Designing a nanobody against YjcQ

The target, the YjcQ protein from Butyricicoccus (possibly one domain of it): MKLNTDLFRNVLLFLEAQSYYVSNCDGEIESMPVWFGKISEHFPNNDQAEVFYALKNLEQAGYINLTSCAADNAVSRCYVNCITFRGHEFIASVRNDDRWSGIKKALPAIRDYSIQAINAVAQGMTSAAITAYLQRNP

The starting binder, a nanobody of 117 residues: EVQLVESGGGLVQPGGSLRLSCVGSGRGVKYEYQGWYRQAPGQEPEFLARITDGGTTSYADSVKGRFTISRDLAKSTVYLQMDYLKPEDTAVYYCNAKIKANGKKAWGQGTQVTVSS

Predicted starting complex, target first:
């Protein structure tokens, strides 16, 4: 199954919007999970298998802490505990729609649709913007 | 790995009662604490109640006097008795626990409670 890069980004953005920390009355901090069912409901135009594949790739990229317990030939429990620091860094790089469109236009030219390529392109766009600013303001 | 499963949710009229159950999968698992939370659509989640290993209970002010947490250690089950339910209590209710042996937390995937006439 090919990774849907738009879904990959949009699932992570949804998870950020659903990430909550809650204090109990004794000061203990809880991180409420986001269950696969809730995620899949938010993306009704994507097959559940595609949403699950995006979550596994987000986990492999180190962007989320995912719990998934397969019972024999089925996923029995699947939920996101939190977004990692690396996940938040990726969000910052891809949140803007114009920037995301620019990143996606660059990937065919380098023939690489991997998450590493997305990050490298985003970093390159940031470096180019900083360089242009510094050249205008010597 | 410890799994928690909520049950007992449903549709109830204002002023009614429900008892939620949260069953843990592990035999003989000891918990540092167990608790209940809820989240209404479009709202931040909210703490409701907690029971410690020693049996001390704590409640959010919003439910104090109406909700009661209890447990049955033999059945590995924690309960939330909800009385005098209001439409504002409509939410998905989640249980959690902190496992004493390793400090890890477990969550259930929720049970829907709808309070409507």
């Amino acid at each position: 199954m090919k990774l849907n890069t738009d879904l990959f980004r949009n699932v992570l953005l949804f998870l950020e919007a659903q990430s909550y920390y809650v204090s109990n009355c004794d000061g203990e901090i809880e991180s409420m999970p986001v269950w696969f069912g809730k995620i899949s409901e938010h993306f009704p135009n994507n097959d559940q298998a595609e949403v699950f594949y995006a979550l596994k790739n987000l986990e492999q990229a180190g962007y989320i802490n995912l719990t998934s317990c397969a019972a024999d030939n089925a996923v029995s429990r699947c939920y996101v505990n939190c977004i990692t620091f690396r996940g938040h860094e990726f969000i910052a790089s891809v949140r803007n729609d114009d920037r995301w469109s620019g990143i996606k236009k660059a990937l065919p030219a380098i023939r690489d649709y991997s998450i590493q390529a997305i990050n490298a392109v985003a970093q390159g766009m940031t470096s180019a913007a900083i360089t242009a600013y510094l050249q205008r303001n010597p | 790995e410890v799994q928690l499963v909520e049950s007992g949710g449903g549709l109830v009229q204002p002023g009614g009662s429900l008892r939620l159950s949260c069953v843990g999968s592990g035999r003989g698992v000891k918990y540092e604490y167990q608790g209940w939370y809820r989240q209404a659509p479009g709202q931040e989640p909210e703490f409701l109640a907690r029971i410690t290993d020693g049996g001390t209970t704590s409640y959010a002010d919003s439910v104090k006097g109406r909700f009661t947490i209890s447990r049955d250690l033999a059945k590995s089950t924690v309960y939330l008795q909800m009385d005098y339910l209001k439409p504002e209590d409509t939410a998905v209710y989640y249980c959690n626990a902190k496992i004493k042996a390793n400090g890890k937390k477990a969550w259930g995937q929720g049970t829907q409670v709808t309070v409507s006439s």

Residues are numbered sequentially along each chain, not by an antibody scheme. The site centers on the target's strands and loops from Tyr20 to Trp35, with a second stretch between Thr67 and Tyr79. It offers acidic side chains (Asp26, Glu28, Glu30) beside a largely nonpolar surface (Tyr20, Val22, Met32, Pro33, Trp35). The starting binder meets the acids mainly with its CDR loops and the nonpolar surface with its framework.

All structures and binding outcomes here come from prediction, and none is measured in an experiment. Each variant is built on the working design, meaning the best so far, and compared with it.

1. Binding to the target under Y33R is predicted to improve. In the binder's CDR1, Tyr33 lies against the target's Glu28 and Glu30 and hydrogen-bonds to them. Arg33 forms salt bridges with both, which probably explains the gain: its positive guanidinium group complements neighboring carboxylates better than a neutral hydroxyl does. Nearby, the binder's Arg50 and Ser58 settle against the target's Cys25, while its Tyr37 gives up a hydrogen bond to Glu30. Y33R enters the working design.

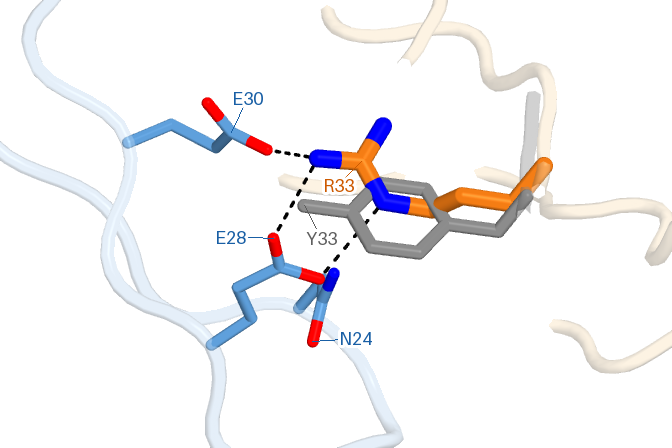
Y33R near the target's Asn24, Glu28 and Glu30, with the old side chain gray, the new one orange and target residues blue. Throughout, dashed lines are the polar contacts of just the one model drawn; the text follows the consensus of the predictions, so the two can differ.

2. Under K105E/A106I, the interface is expected to become much weaker. Lys105, in the binder's CDR3, forms a salt bridge with the target's Glu30, and its neighbor Ala106 only grazes the target's Tyr79. The edited binder cannot be placed on the target with confidence, so there are no new contacts to read. Repulsion between Glu105 and the acidic patch is a likely cause, though the bulkier Ile106 may contribute. Neither edit is kept.

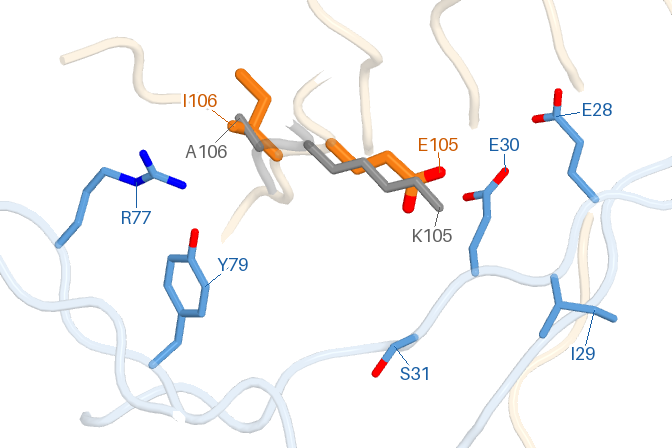
K105E/A106I with the target's Glu28 to Ser31, Arg77 and Tyr79.

3. With R33Y/N96S, predicted binding deteriorates relative to the working design. The binder's position 33 trades its salt bridges to the target's Glu28 and Glu30 for hydrogen bonds again. In CDR3, Asn96 hydrogen-bonds to Glu30, but the shorter Ser96 makes no lasting contact. Undoing the first edit could account for a decline by itself, so the cost of serine is unclear. The working design stands.

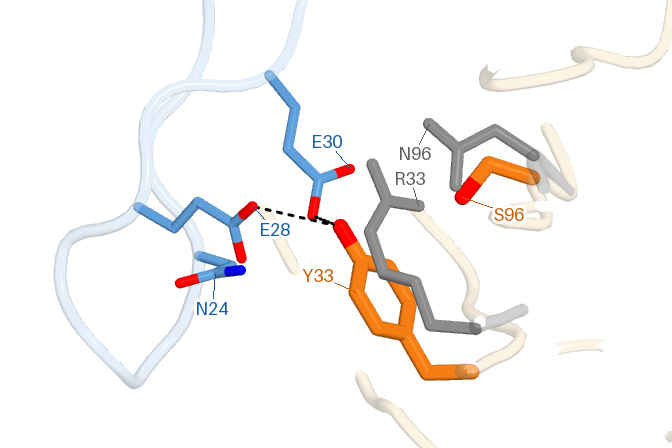
R33Y/N96S with the target's Asn24, Glu28 and Glu30.

4. If K105R is applied to the binder, binding is predicted to stay about level. Arginine, like lysine, rests against the target's Glu30 and forms a salt bridge with it. A long, positive side chain of either kind seems to serve here. The working design retains Lys105.

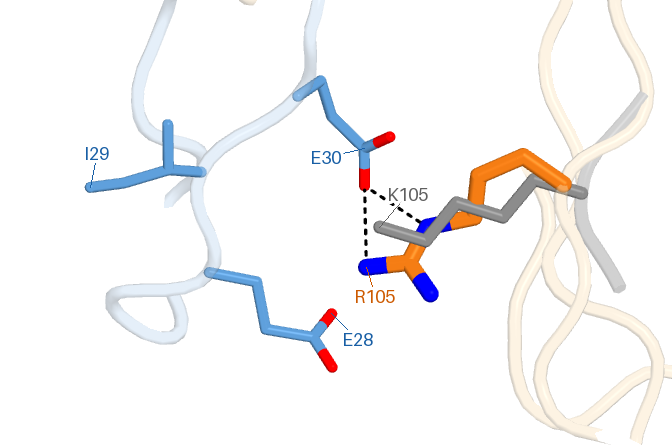
K105R with the target's Glu28, Ile29 and Glu30.

5. The N96A variant looks, in the prediction, like a far worse binder than the working design. Alanine's methyl group cannot replace the hydrogen bond from Asn96 to the target's Glu30, and the binder's Lys98 also loses its salt bridge to Glu28. This single edit suggests that a polar side chain at 96 helps hold CDR3 against the acidic patch. Asn96 stays.

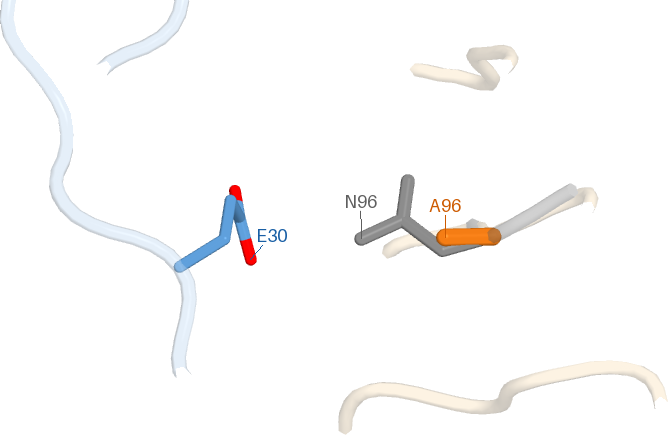
N96A with the target's Glu30.

6. With R33Y/G54D present, the binder's modelled hold on the target loosens. Tyr33 touches the target's Glu28 and Glu30 and hydrogen-bonds to the latter, but the salt bridges of Arg33 are gone. Position 54, in the binder's CDR2, makes no consistent contact as glycine or aspartate. Losing arginine is the simplest explanation, although an extra negative charge may also be unwelcome. The pair is dropped.

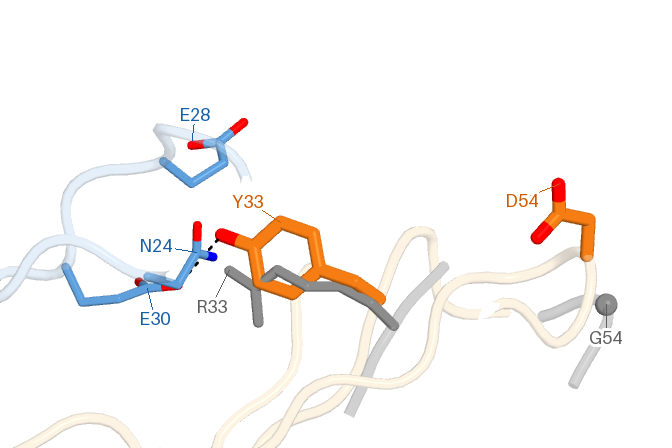
R33Y/G54D with the target's Asn24, Glu28 and Glu30.

7. Binding under R33H/K98R is predicted to be impaired. The binder's His33, shorter than arginine and mostly uncharged at neutral pH, manages only a hydrogen bond to the target's Glu28. In CDR3, Arg98 preserves the salt bridge that Lys98 makes with that same glutamate. The contacts therefore point to position 33, though the edits are not tested separately. Arg33 and Lys98 remain.

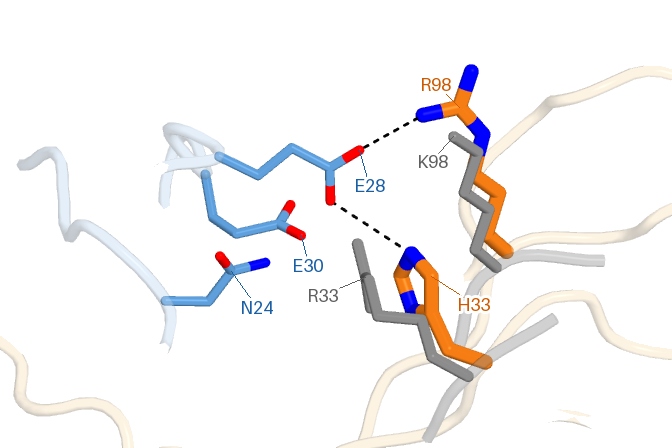
R33H/K98R with the target's Asn24, Glu28 and Glu30.

8. Under R33S/G54D, the computed interface becomes weaker. Ser33 appears too short to reach the target's glutamates, and Asp54 again finds no partner. The binder's Arg50 picks up a salt bridge to Glu28, but its Lys98 loses one, and both Arg50 and Ser58 leave the target's Cys25. This rearrangement does not seem to make up for Arg33, and the variant is set aside.

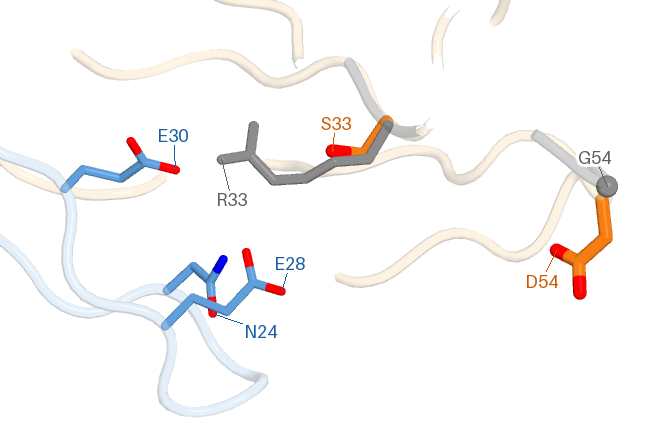
R33S/G54D with the target's Asn24, Glu28 and Glu30.

9. For R50I/K105H, predicted binding falls below that of the working design. Arg50, in the binder's CDR2, lies against the target's Cys25 and forms a salt bridge with Asp26, whereas Ile50 makes only a packing contact, with Asn24. His105 stays against Glu30, with a hydrogen bond in place of the salt bridge, and the binder's Arg33 loses its own bridge to Glu30. Each edit removes positive charge opposite an acid, so either could be responsible. Neither is carried forward.

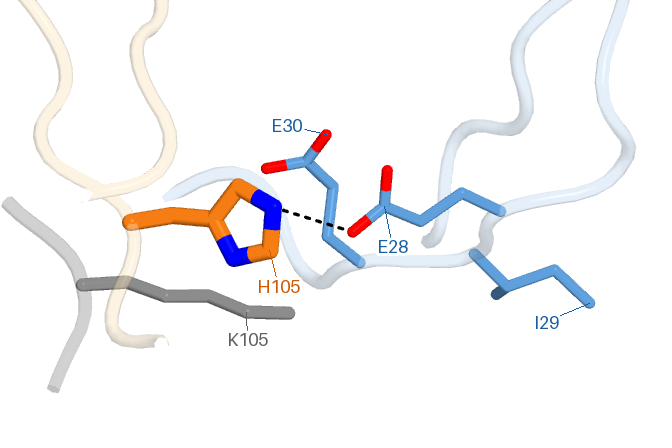
K105H with the target's Glu28, Ile29 and Glu30.

10. If R33A/K105F is applied, binding is expected to go down. The binder's Ala33 has no stable contact with the target. Phe105 still lies against the target's Glu30, but its ring cannot form a salt bridge. Scattered gains, including a hydrogen bond from the binder's Glu1 to the target's Tyr79, apparently cannot offset the lost charge pairs. The working design is unchanged.

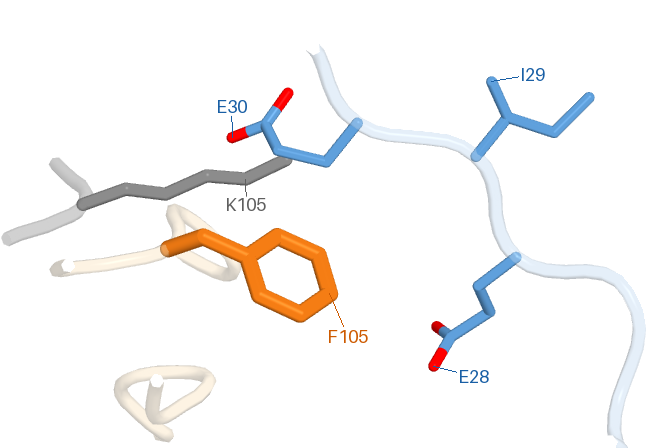
K105F with the target's Glu28, Ile29 and Glu30.

11. The R33S/I99F variant is modelled as a worse binder than the working design. Serine again forfeits the salt bridges to the target's Glu28 and Glu30, while the binder's CDR3 position 99 stays out of regular contact as isoleucine or phenylalanine. The binder's Tyr37 regains its hydrogen bond to Glu30, as in several other variants lacking Arg33, without rescuing the result. Both edits are discarded.

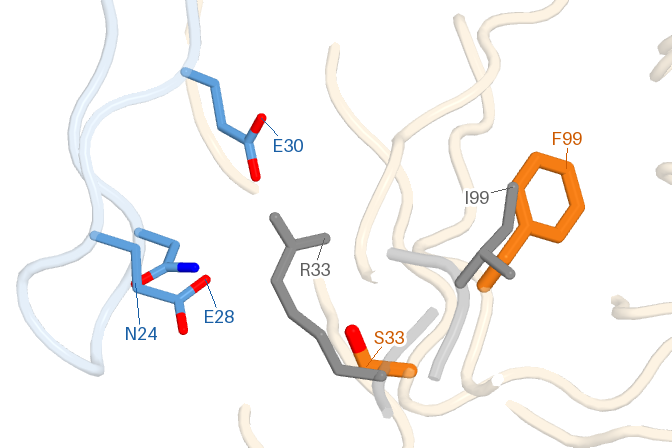
R33S/I99F with the target's Asn24, Glu28 and Glu30.

12. With R50N/K105H in place, the binder's predicted grip slackens. Asn50 keeps the contact with the target's Cys25 but has no charge to pair with Asp26, and His105 again offers Glu30 only a hydrogen bond. Polar and nonpolar replacements at 50 have now both fared worse, but always alongside His105, so the value of Arg50 remains an inference. Arg50 and Lys105 are retained.

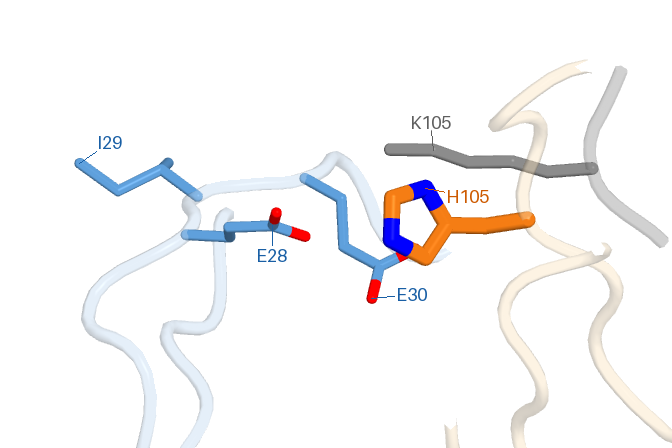
K105H beside the target's Glu28, Ile29 and Glu30.

13. Binding to the target under G103K/K105R is computed to improve. Arg105 keeps lysine's packing and salt bridge with the target's Glu30, and the binder's CDR3 position 103 has no persistent contact before or after. Since K105R alone makes little difference in variant 4, the gain points to Lys103 or to the combination. The contacts do not explain it; longer-range attraction to the acidic site or a less flexible loop might. Both edits join the working design.

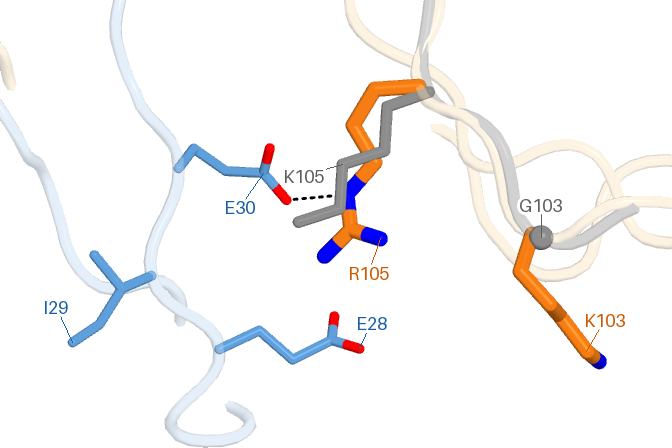
G103K/K105R with the target's Glu28, Ile29 and Glu30.

14. Under Q34R/A106R, the interface is predicted to become stronger. Where the binder's Ala106 merely brushes the target's Tyr79, the longer Arg106 packs against Thr67. Position 34, in CDR1, has no steady partner in either form. The binder's Arg105 and Trp107 gain hydrogen bonds to the target's backbone at Ile29 and Ser31 respectively, and its Tyr94 meets the target's Pro33. A snugger fit along this strand may explain the gain, but neither edit can be credited alone. Both are carried forward.

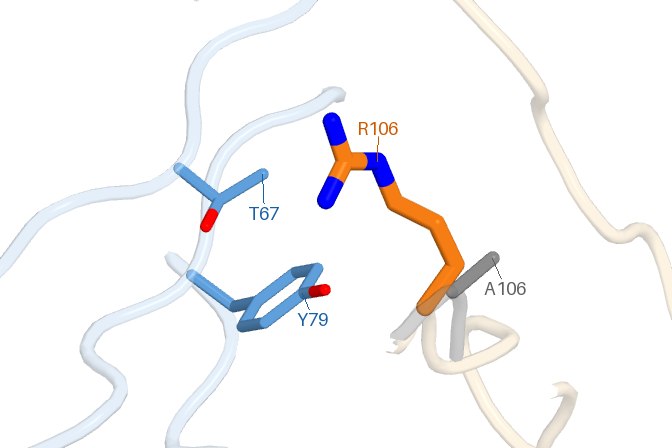
A106R with the target's Thr67 and Tyr79.

15. With N96H, predicted binding persists about unchanged. In the current working design, Asn96 makes only slight contact with the target's Glu30, while His96 packs against it and forms a hydrogen bond. The binder's Arg33 gains a salt bridge to the target's Asp26, but its Arg105 loses the bond to the Ile29 backbone, so gains and losses may cancel. Unlike alanine, histidine preserves a hydrogen-bond donor here. Asn96 is kept.

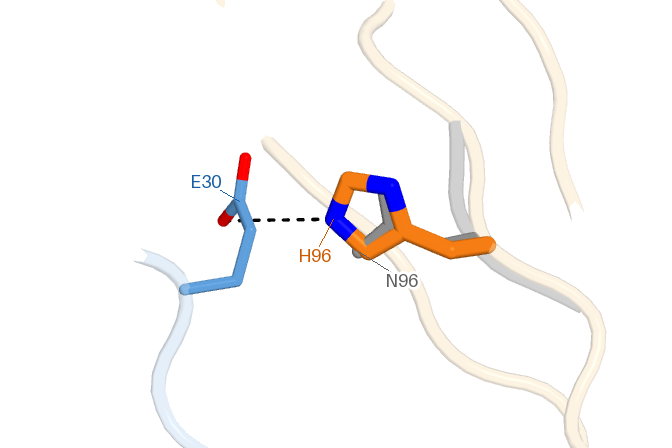
N96H with the target's Glu30.

16. If R105Y/R106V is applied, binding is expected to drop sharply. The binder's Arg105 forms salt bridges with the target's Glu28 and Glu30 and bonds to the Ile29 backbone. Tyr105 still lies against Glu30, but substitutes neutral hydrogen bonds to Asn24 and Glu28. Val106 loses the contact with Thr67, and the binder's Arg33 shifts a salt bridge from Glu30 to Asp26. Leaving Glu30 without these positive partners plausibly contributes, though the two edits cannot be separated. Both arginines stay.

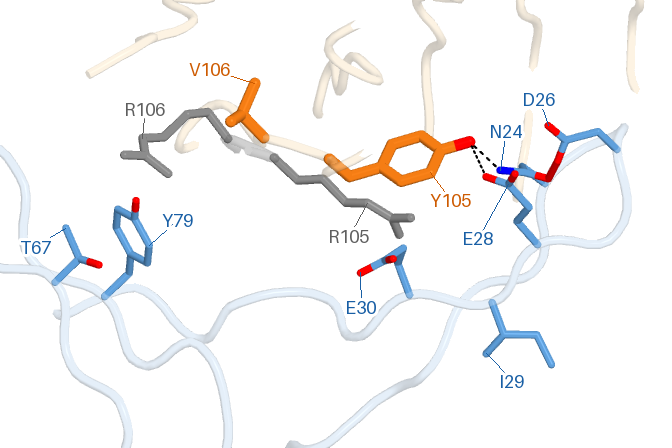
R105Y/R106V with the target's Asn24, Asp26, Glu28 to Glu30, Thr67 and Tyr79.

17. The S58K variant looks like neither a better nor a worse binder in the prediction. In the binder's CDR2, Lys58 keeps serine's contact with the target's Cys25 and adds a salt bridge to Asp26. That acid already pairs with the binder's Arg50, so another partner may add little. Ser58 remains.

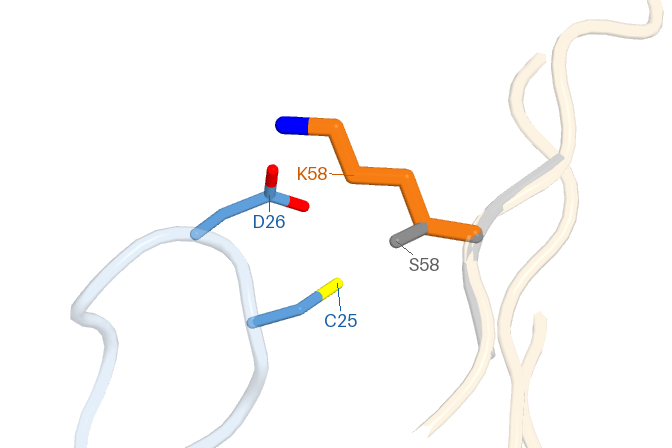
S58K with the target's Cys25 and Asp26.

The best design overall is variant 14, carrying Y33R/Q34R/G103K/K105R/A106R. It is predicted to bind far better than the starting nanobody, and its interface is modelled with confidence.

Its sequence: EVQLVESGGGLVQPGGSLRLSCVGSGRGVKYERRGWYRQAPGQEPEFLARITDGGTTSYADSVKGRFTISRDLAKSTVYLQMDYLKPEDTAVYYCNAKIKANKKRRWGQGTQVTVSS

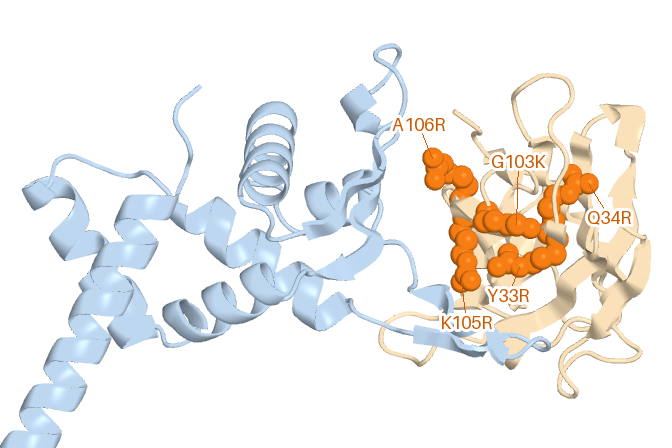
The final complex, with the target pale blue, the binder pale orange and side chains that differ from the start as orange spheres.

The predictions favor long, positive side chains facing this target's acids. The binder's Arg33 and Arg105 engage the target's Glu28 and Glu30, with Lys98 also on Glu28 and Arg50 on Asp26. The evidence is clearest for Arg33. Lysine serves about as well as arginine at 105 when compared directly, and position 96 favors a polar residue able to reach Glu30, either asparagine or histidine. Arg34, Lys103 and Arg106 arrive in favorable pairs of edits, though only Arg106 steadily touches the target.

The binder's framework supplies the rest: Tyr37, Pro45, Phe47, Tyr94, Trp107 and Gln109 cover the target's Tyr20, Val22, Asn24, Cys25, Met32, Pro33 and Trp35. These largely aromatic and nonpolar contacts are never edited, so their importance is inferred from the structure alone.

The predictions argue against alanine at the binder's position 96, and against neutral or acidic replacements for the positive residues facing the target's acids, even ones that still form hydrogen bonds. Yet an added salt bridge need not help, as Lys58 shows beside an acid that already has a partner.